Target: 2Fe-2S iron-sulfur cluster binding domain-containing protein, from Pseudomonadota.

Target sequence: MPKLVVTNREGETSEIDVENGLTVMEAIRDNGFDELLALCGGCCSCATCHIYVDGSETAGMSEMSEDEDDLLESSDHRKETSRLSCQVPLTPELDGLKVTIAPED

Starting nanobody, numbered sequentially: QVQLVESGGGLVQAGGTLKLSCAASGSLSHVLIEAWYRQAPGKQRELVASIILGIRRKYADSVKGRFTISKDNAENTLYLRMNSLKPEDTAVYYCKALLLERFRLQWYWGQGTQVTVSS

Backbone model:
């Protein structure tokens, strides 16, 4: 099973074993990371879980759609590494993917 | 589950004005993007105008300054006001809503309304 490394807003890092085909958002949700869900209480970019992806291991990552780009553009915290976690499926090529939960807008 | 129904299409002379409506049925919670697209015969569907997160408005270059997107939250209805219509605006116009439902992005499309601009 691929591993996902998640750093929360307090800087705490957790490692999650994930079934292939789940998105980063689904993996976080299924492993009880309530801070993500609580931060997405409305219709904003954080509702889809804005994350930063460590760019060193991005081969095979899904392409960003125009909708994802438009949503991220609305965030004050957008970086070059920004993605919406619901738009990143975990594949074997992404084993050990490191993500950081972006600040609240 | 959400259903989108467009109305207001029809035949109009060049230079004319038309207002399209997109009424949503069902509960619209967590709406992220609301948009109008169009598809002319033999062409790919293209974005006309959108509202992103209720704040940012985006227009295709071909309609900028002529078309206005707006939302009436009380009536749960998206509008497209089309001024100075041209024959090249002839197309089927579609309403689109992107929602966050149970932590997944869900896209809903209307059935479309025909707009025909005669010279």
């Amino acid at each position: 099973m691929p591993k996902l490394v998640v750093t929360n807003r307090e800087g705490e890092t957790s490692e999650i074993d994930v079934e292939n085909g789940l998105t980063v958002m689904e993996a976080i949700r299924d492993n009880g990371f309530d801070e993500l869900l609580a931060l997405c209480g409305g219709c904003c970019s954080c509702a889809t879980c804005h994350i930063y992806v460590d760019g060193s291991e991005t081969a095979g990552m899904s392409e960003m759609s125009e909708d994802e780009d438009d949503l991220l553009e609305s965030s004050d915290h957008r970086k070059e590494t920004s993605r919406l976690s619901c738009q990143v499926p975990l594949t074997p090529e992404l084993d050990g993917l490191k993500v950081t939960i972006a600040p609240e807008d | 589950q959400v259903q989108l129904v467009e109305s207001g299409g029809g035949l109009v002379q060049a230079g004319g004005t038309l207002k399209l409506s997109c009424a949503a049925s069902g509960s619209l919670s967590h709406v992220l993007i609301e948009a109008w697209y169009r598809q002319a015969p033999g062409k790919q569907r293209e974005l006309v105008a959108s509202i992103i997160l209720g704040i940012r408005r985006k227009y295709a270059d071909s309609v900028k300054g002529r078309f206005t997107i707006s939302k009436d939250n009380a009536e749960n209805t998206l509008y497209l006001r089309m001024n100075s219509l041209k024959p090249e605006d002839t197309a089927v116009y579609y309403c689109k809503a992107l929602l966050l439902e149970r932590f997944r992005l869900q896209w809903y499309w209307g059935q479309g309304t025909q707009v025909t601009v005669s010279s």

Every structure and every verdict on binding came from a computed model of the interface, not from measurement.

## Round 1: Positions 33, 106 and 107

Ile33Leu in CDR1, with Gln106Glu and Trp107Phe in CDR3, ranked far below the starting design, which remained the parent. Binder Ile33 had rested against target Asp67 and Leu71, Trp107 had hydrogen-bonded to that aspartate, and Gln106 had no consistent partner. The variant could not be placed reliably, and no single change could be blamed.

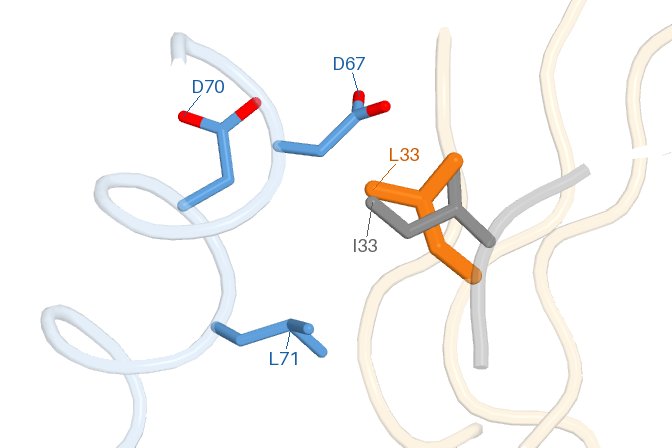
Ile33Leu, with the old side chain in gray, the new one in orange and target Asp67, Asp70 and Leu71 in blue. In every panel, a dashed line is a polar contact in that particular model; some don't hold up in repeat predictions, and the text doesn't count them.

## Round 2: Position 103

Phe103Gly in CDR3 was predicted to bind more weakly and was dropped. The ring had covered target Met25, Arg29 and Leu37, and without it the binding mode was uncertain. Glycine probably gave up that packing and loosened the loop.

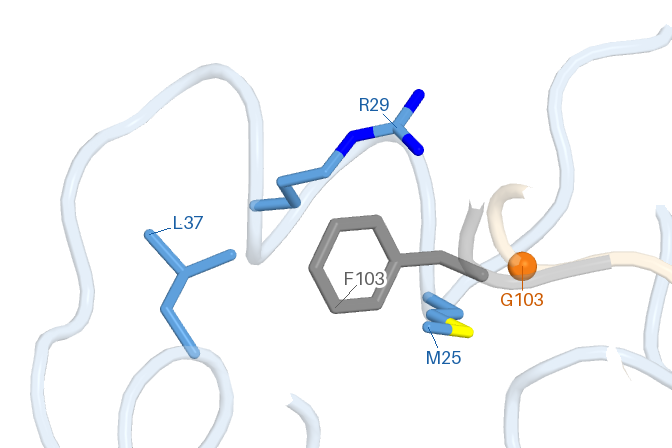
Phe103Gly beside target Met25, Arg29 and Leu37.

## Round 3: Positions 30, 98 and 104

His30Tyr in CDR1, plus Leu98Asn and Arg104Lys in CDR3, came out far behind in the prediction. In the parent, His30 touched target Gly42 and Cys43, Leu98 met target Asp67, and Arg104 formed a salt bridge with target Glu26. No dependable complex emerged to show which change mattered.

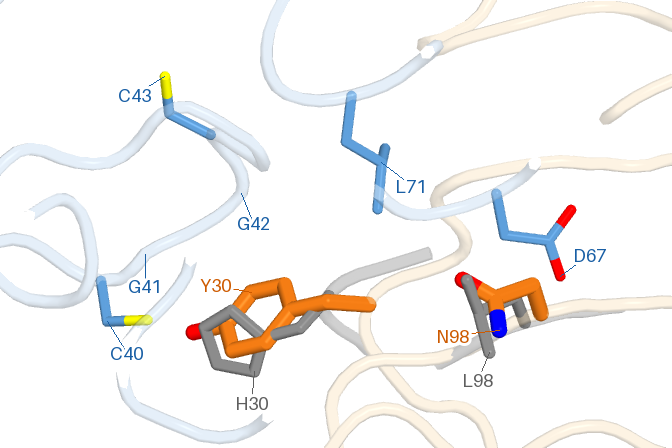
His30Tyr and Leu98Asn with target Gly42, Cys43, Asp67 and Leu71.

## Round 4: Position 29

Ser29Asp in CDR1 was predicted to be tolerated, without a gain, so the parent stayed. Neither side chain engaged the target steadily. Neighboring binder His30 lost touch with target Cys43 at no apparent cost.

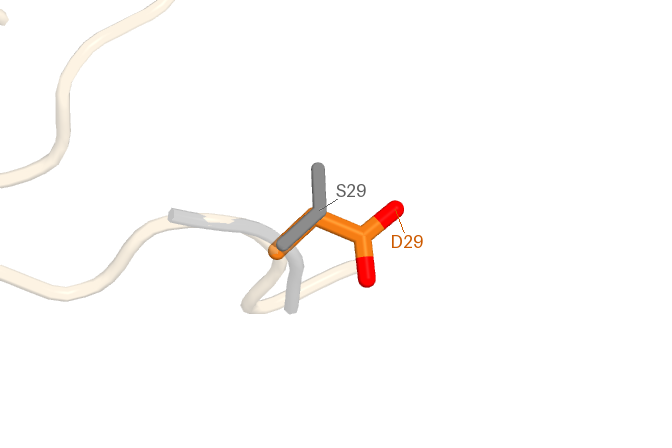
Ser29Asp, with no target residue near enough to draw.

## Round 5: Positions 33, 52 and 56

Ile33Leu, now with Ile52Asp and Arg56Gly in CDR2, was expected to hurt badly. Binder Ile52 had lain against target Asp70 and Leu71, while binder Arg56 held Asp70 through a salt bridge and a backbone hydrogen bond. Adding an acid and removing a base beside this acidic helix plausibly caused repulsion. However, the variant's placement was uncertain, and Ile33Leu may also have contributed.

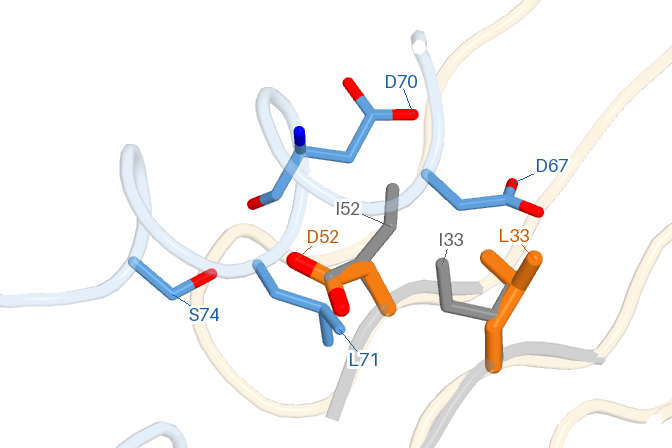
Ile52Asp and Ile33Leu laid onto the parent's pose, near target Asp67, Asp70, Leu71 and Ser74.

## Round 6: Position 100

Leu100Phe in CDR3 was predicted to bind more tightly and became the parent. Leucine had made no lasting contact, whereas phenylalanine reached target Cys86. The larger, flat side chain probably filled space beside the target's cysteine-rich loops, outweighing the lost contact between binder His30 and target Cys43.

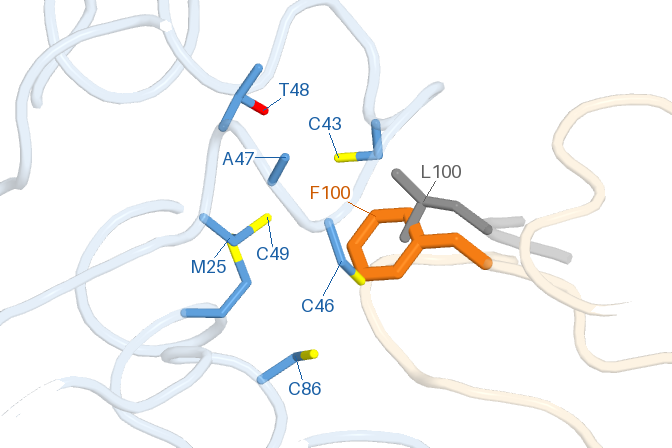
Leu100Phe among target Met25, Cys43, Cys46, Cys49 and Cys86.

## Round 7: Position 104

Arg104Thr ranked higher and was carried forward alongside Phe100. This CDR3 position traded a salt bridge with target Glu26 for a hydrogen bond to target Gln87, and binder Leu105 gained contact with target Leu71. Exposed salt bridges often contribute little, and the short threonine may have let the loop sit more snugly.

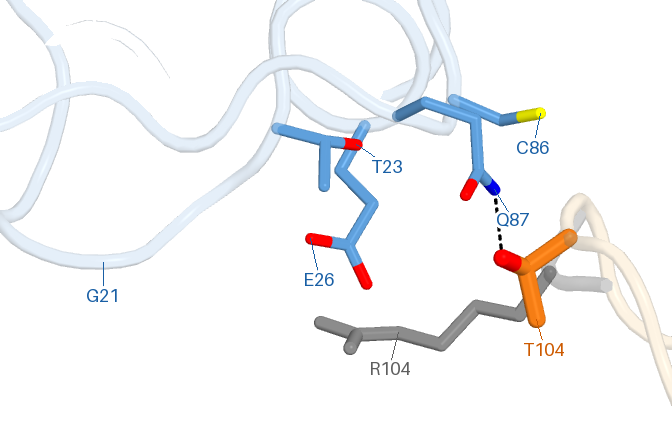
Arg104Thr near target Glu26, Cys86 and Gln87.

## Round 8: Position 102

Arg102Glu in CDR3 ranked about level with the parent and was not kept. Neither residue had a regular partner on the target, which likely explained why reversing the charge mattered so little.

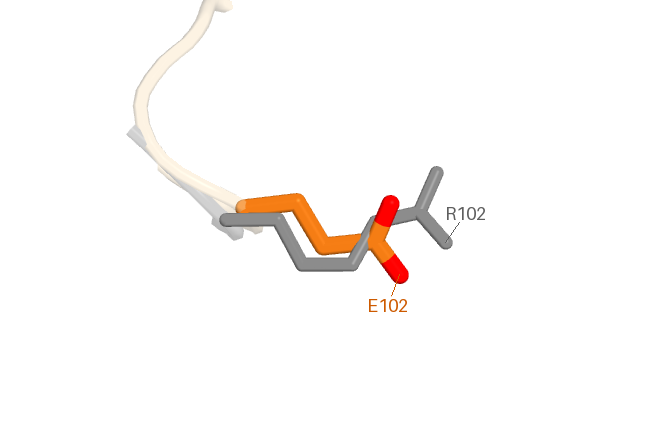
Arg102Glu, with no target residue within drawing range.

## Round 9: Positions 33, 103 and 104

Ile33Lys, Phe103Tyr and the reversion Thr104Arg together ranked lower than the parent. Binder Lys33 formed salt bridges with target Asp67 and Asp70 but lacked isoleucine's contact with target Leu71. Binder Tyr103 missed target Leu37, Arg104 switched from target Gln87 back to Glu26, and binder Tyr37 gained a hydrogen bond to target Glu66. The extra polar pairings did not make up for what was lost. Undoing round 7 was a likely cost, leaving the lysine's own effect unresolved.

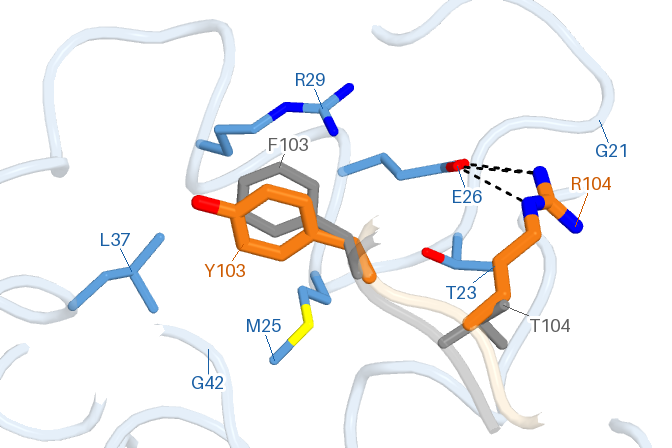
Phe103Tyr and Thr104Arg with target Met25, Glu26, Arg29 and Leu37.

## Round 10: Positions 53, 103 and 105

Leu53Val in CDR2, with Phe103Glu and Leu105Trp in CDR3, was predicted to be very damaging. Both binder leucines had touched target Leu71, and Leu105 also met target Cys86 and Gln87. The variant had no trustworthy binding mode. Shortening one hydrophobic side chain, replacing a ring with a charge or adding bulk could each have spoiled the fit.

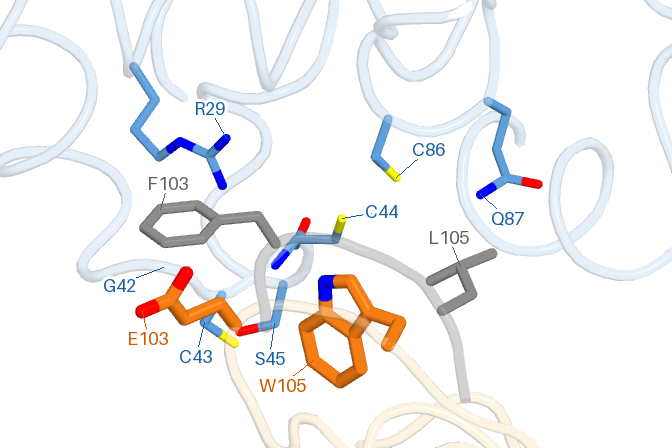
Leu105Trp and Phe103Glu overlaid on the parent's pose, with target Arg29, Cys44, Cys86 and Gln87.

## Round 11: Positions 32, 52 and 103

Leu32Asn, Ile52Phe and Phe103His, one in each CDR, were predicted to bind much more weakly as a set. Binder Leu32 had spanned target Cys44 and Leu71, and binder Ile52 also leaned on that leucine. Greater polarity at 32 and 103 or crowding at 52 might have been responsible, but the modelled complex was too uncertain to tell.

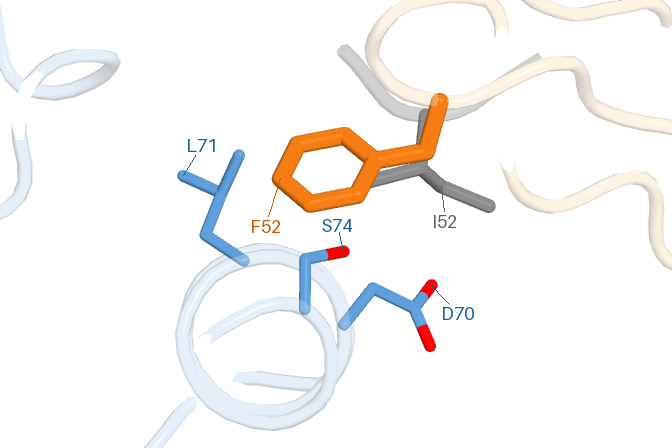
Ile52Phe placed on the parent's pose, beside target Asp70, Leu71 and Ser74.

## Round 12: Positions 33, 103 and 105

The combination of Ile33Val, Phe103Arg and Leu105Ile ranked far lower. It reshaped two binder side chains that had met target Leu71, and put a positive charge where the ring had met target Arg29. Poorer packing and repulsion were both possible, though no reliable structure supported either.

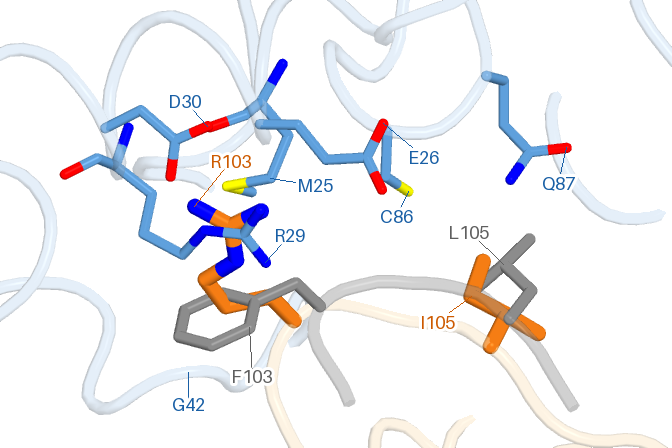
Leu105Ile and Phe103Arg laid onto the parent's pose, with target Met25, Arg29, Cys86 and Gln87.

## Round 13: Position 29

Ser29Glu came out about even in the prediction and was set aside. Like aspartate earlier, glutamate found no stable partner. Elsewhere, binder Arg56 lost its salt bridge with target Asp70, suggesting that this pairing was not essential by itself.

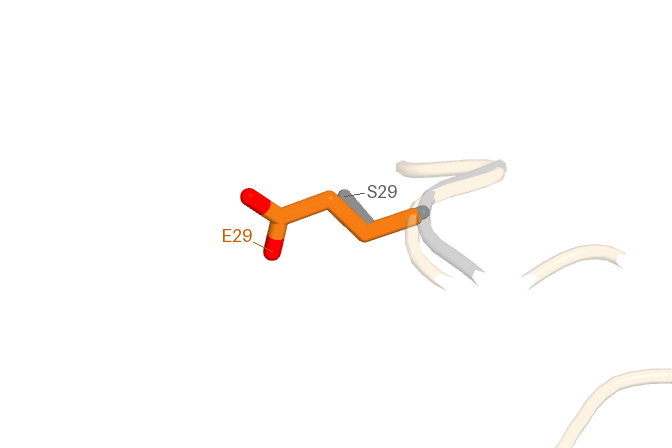
Ser29Glu, with no target residue close enough to show.

## Round 14: Position 103

Phe103Tyr alone was predicted to be tolerated but no better, and the parent stood. Tyrosine still lay against target Met25 and Arg29, although it lost Leu37, and binder Leu105 slipped off target Cys86. Compared with glycine in round 2, this suggested that keeping a ring mattered more than reaching target Leu37.

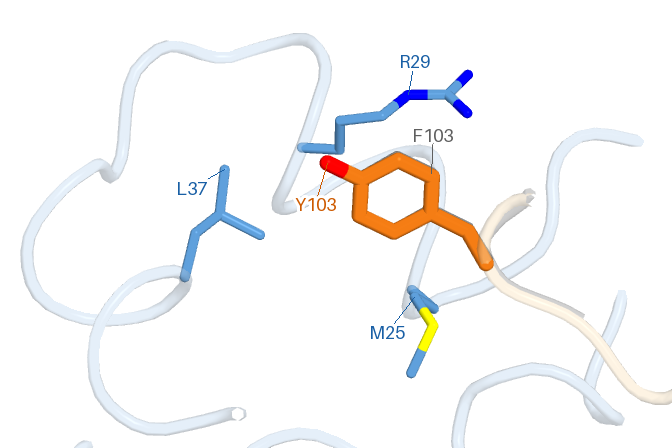
Phe103Tyr beside target Met25, Arg29 and Leu37.

## Round 15: Position 100

Phe100Thr fell far behind the parent in the prediction. By this stage the binder's ring was nestled against target Met25, Gly42, Cys43, Cys44 and Cys86. Small, polar threonine probably could not span that sulfur-rich surface, and the variant found no convincing placement.

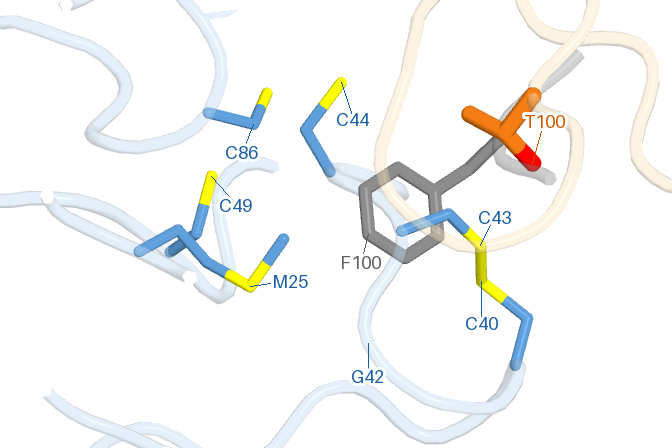
Phe100Thr among target Met25, Gly42, Cys43, Cys44 and Cys86.

## Round 16: Position 105

Leu105Ala was expected to hurt severely. The CDR3 leucine had linked target Leu71 on the helix with Cys86 and Gln87 in a loop. With only a methyl group there, the complex was poorly defined, suggesting that this bridging contact helped anchor the binder.

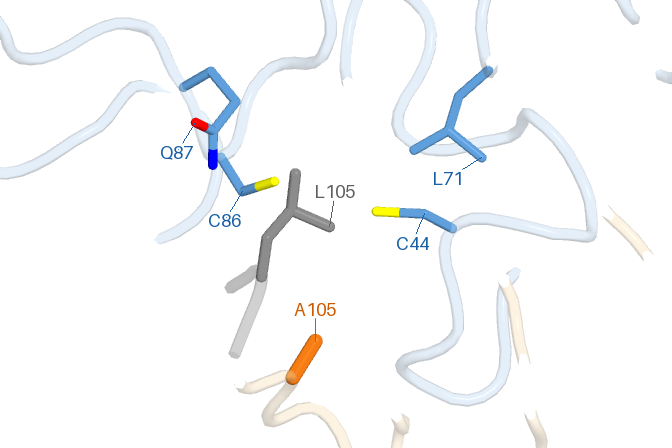
Leu105Ala overlaid on the parent's pose, with target Cys44, Leu71, Cys86 and Gln87.

## Round 17: Positions 57, 103 and 107

Arg57Ile in CDR2, with Phe103Tyr and Trp107Glu in CDR3, came out ahead in the prediction, and all three passed into the parent. Binder position 57 had no steady contact before or after, and Tyr103 retained target Met25 and Arg29. Binder Glu107 replaced a hydrogen bond to target Asp67 with a nearby like charge, normally unfavorable. The contacts did not explain the gain. Phe103Tyr alone had been neutral, and neither other change was isolated.

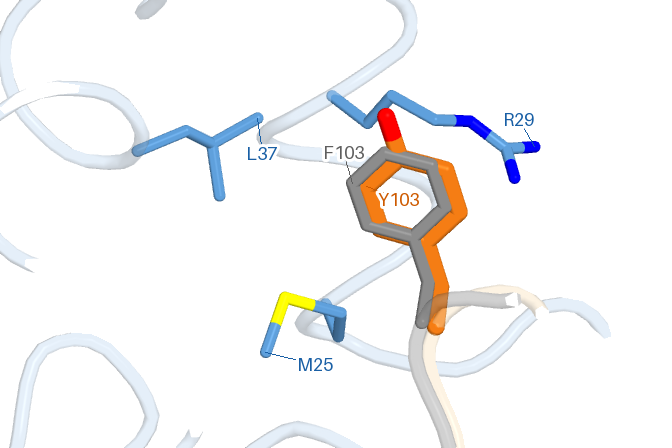
Phe103Tyr with target Met25, Arg29 and Leu37.

## Round 18: Position 100

The reversion Phe100Leu was predicted to bind far more weakly and was discarded. Leucine touched target Ala47 in place of Met25, Gly42 and Cys44. Binder Thr104 also lost its hydrogen bond to target Gln87, and binder Leu105 left target Leu71. The ring thus appeared to position neighboring CDR3 residues in a way that an aliphatic leucine could not.

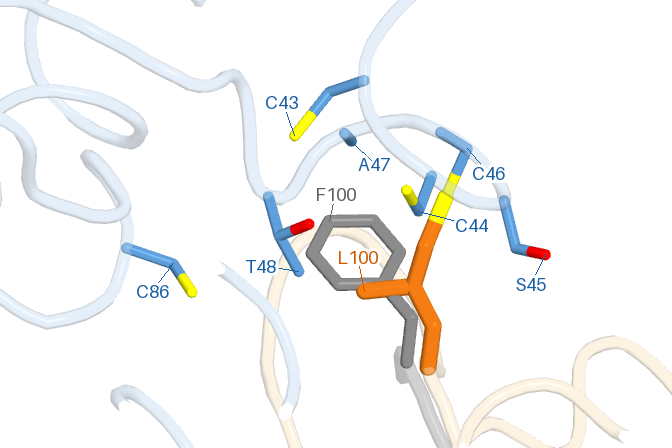
Phe100Leu near target Cys43, Cys44, Ala47 and Cys86.

## The best design and what the predictions favored

The round 17 design was the best overall and ranked far above the start, with a moderately confident predicted interface. It carried Arg57Ile, Leu100Phe, Phe103Tyr, Arg104Thr and Trp107Glu.

Final sequence: QVQLVESGGGLVQAGGTLKLSCAASGSLSHVLIEAWYRQAPGKQRELVASIILGIRIKYADSVKGRFTISKDNAENTLYLRMNSLKPEDTAVYYCKALLFERYTLQEYWGQGTQVTVSS

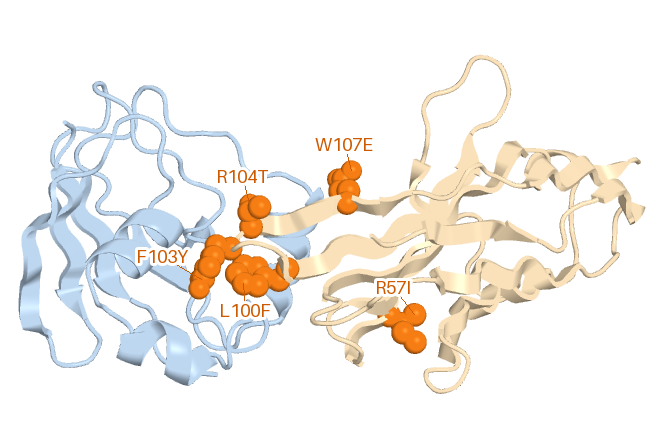
The final complex, with the target in pale blue, the binder in pale orange and side chains that differ from the start as orange spheres.

The clearest preferences lay in the binder's CDR3. The predictions favored phenylalanine at 100 against target Met25 and the Gly42 to Cys44 loop, and phenylalanine or tyrosine at 103 over target Met25 and Arg29. They preferred threonine to arginine at 104, beside target Gln87, and leucine at 105 between target Leu71, Cys86 and Gln87.

Along the target's acidic helix, the best design kept binder Leu32, Ile33, Ile52, Leu53 and Leu98 as hydrophobic cover. Binder Arg56 and Lys58 paired with target Asp70, and binder Lys96 with target Asp67. Evidence for these residues was weaker, since they were changed only in combinations or not at all. Binder positions 29 and 102 accepted acidic side chains without benefit.

The predictions argued against shrinking binder positions 100, 103 or 105 and, less certainly, against putting charged or small polar residues in place of the hydrophobic contacts.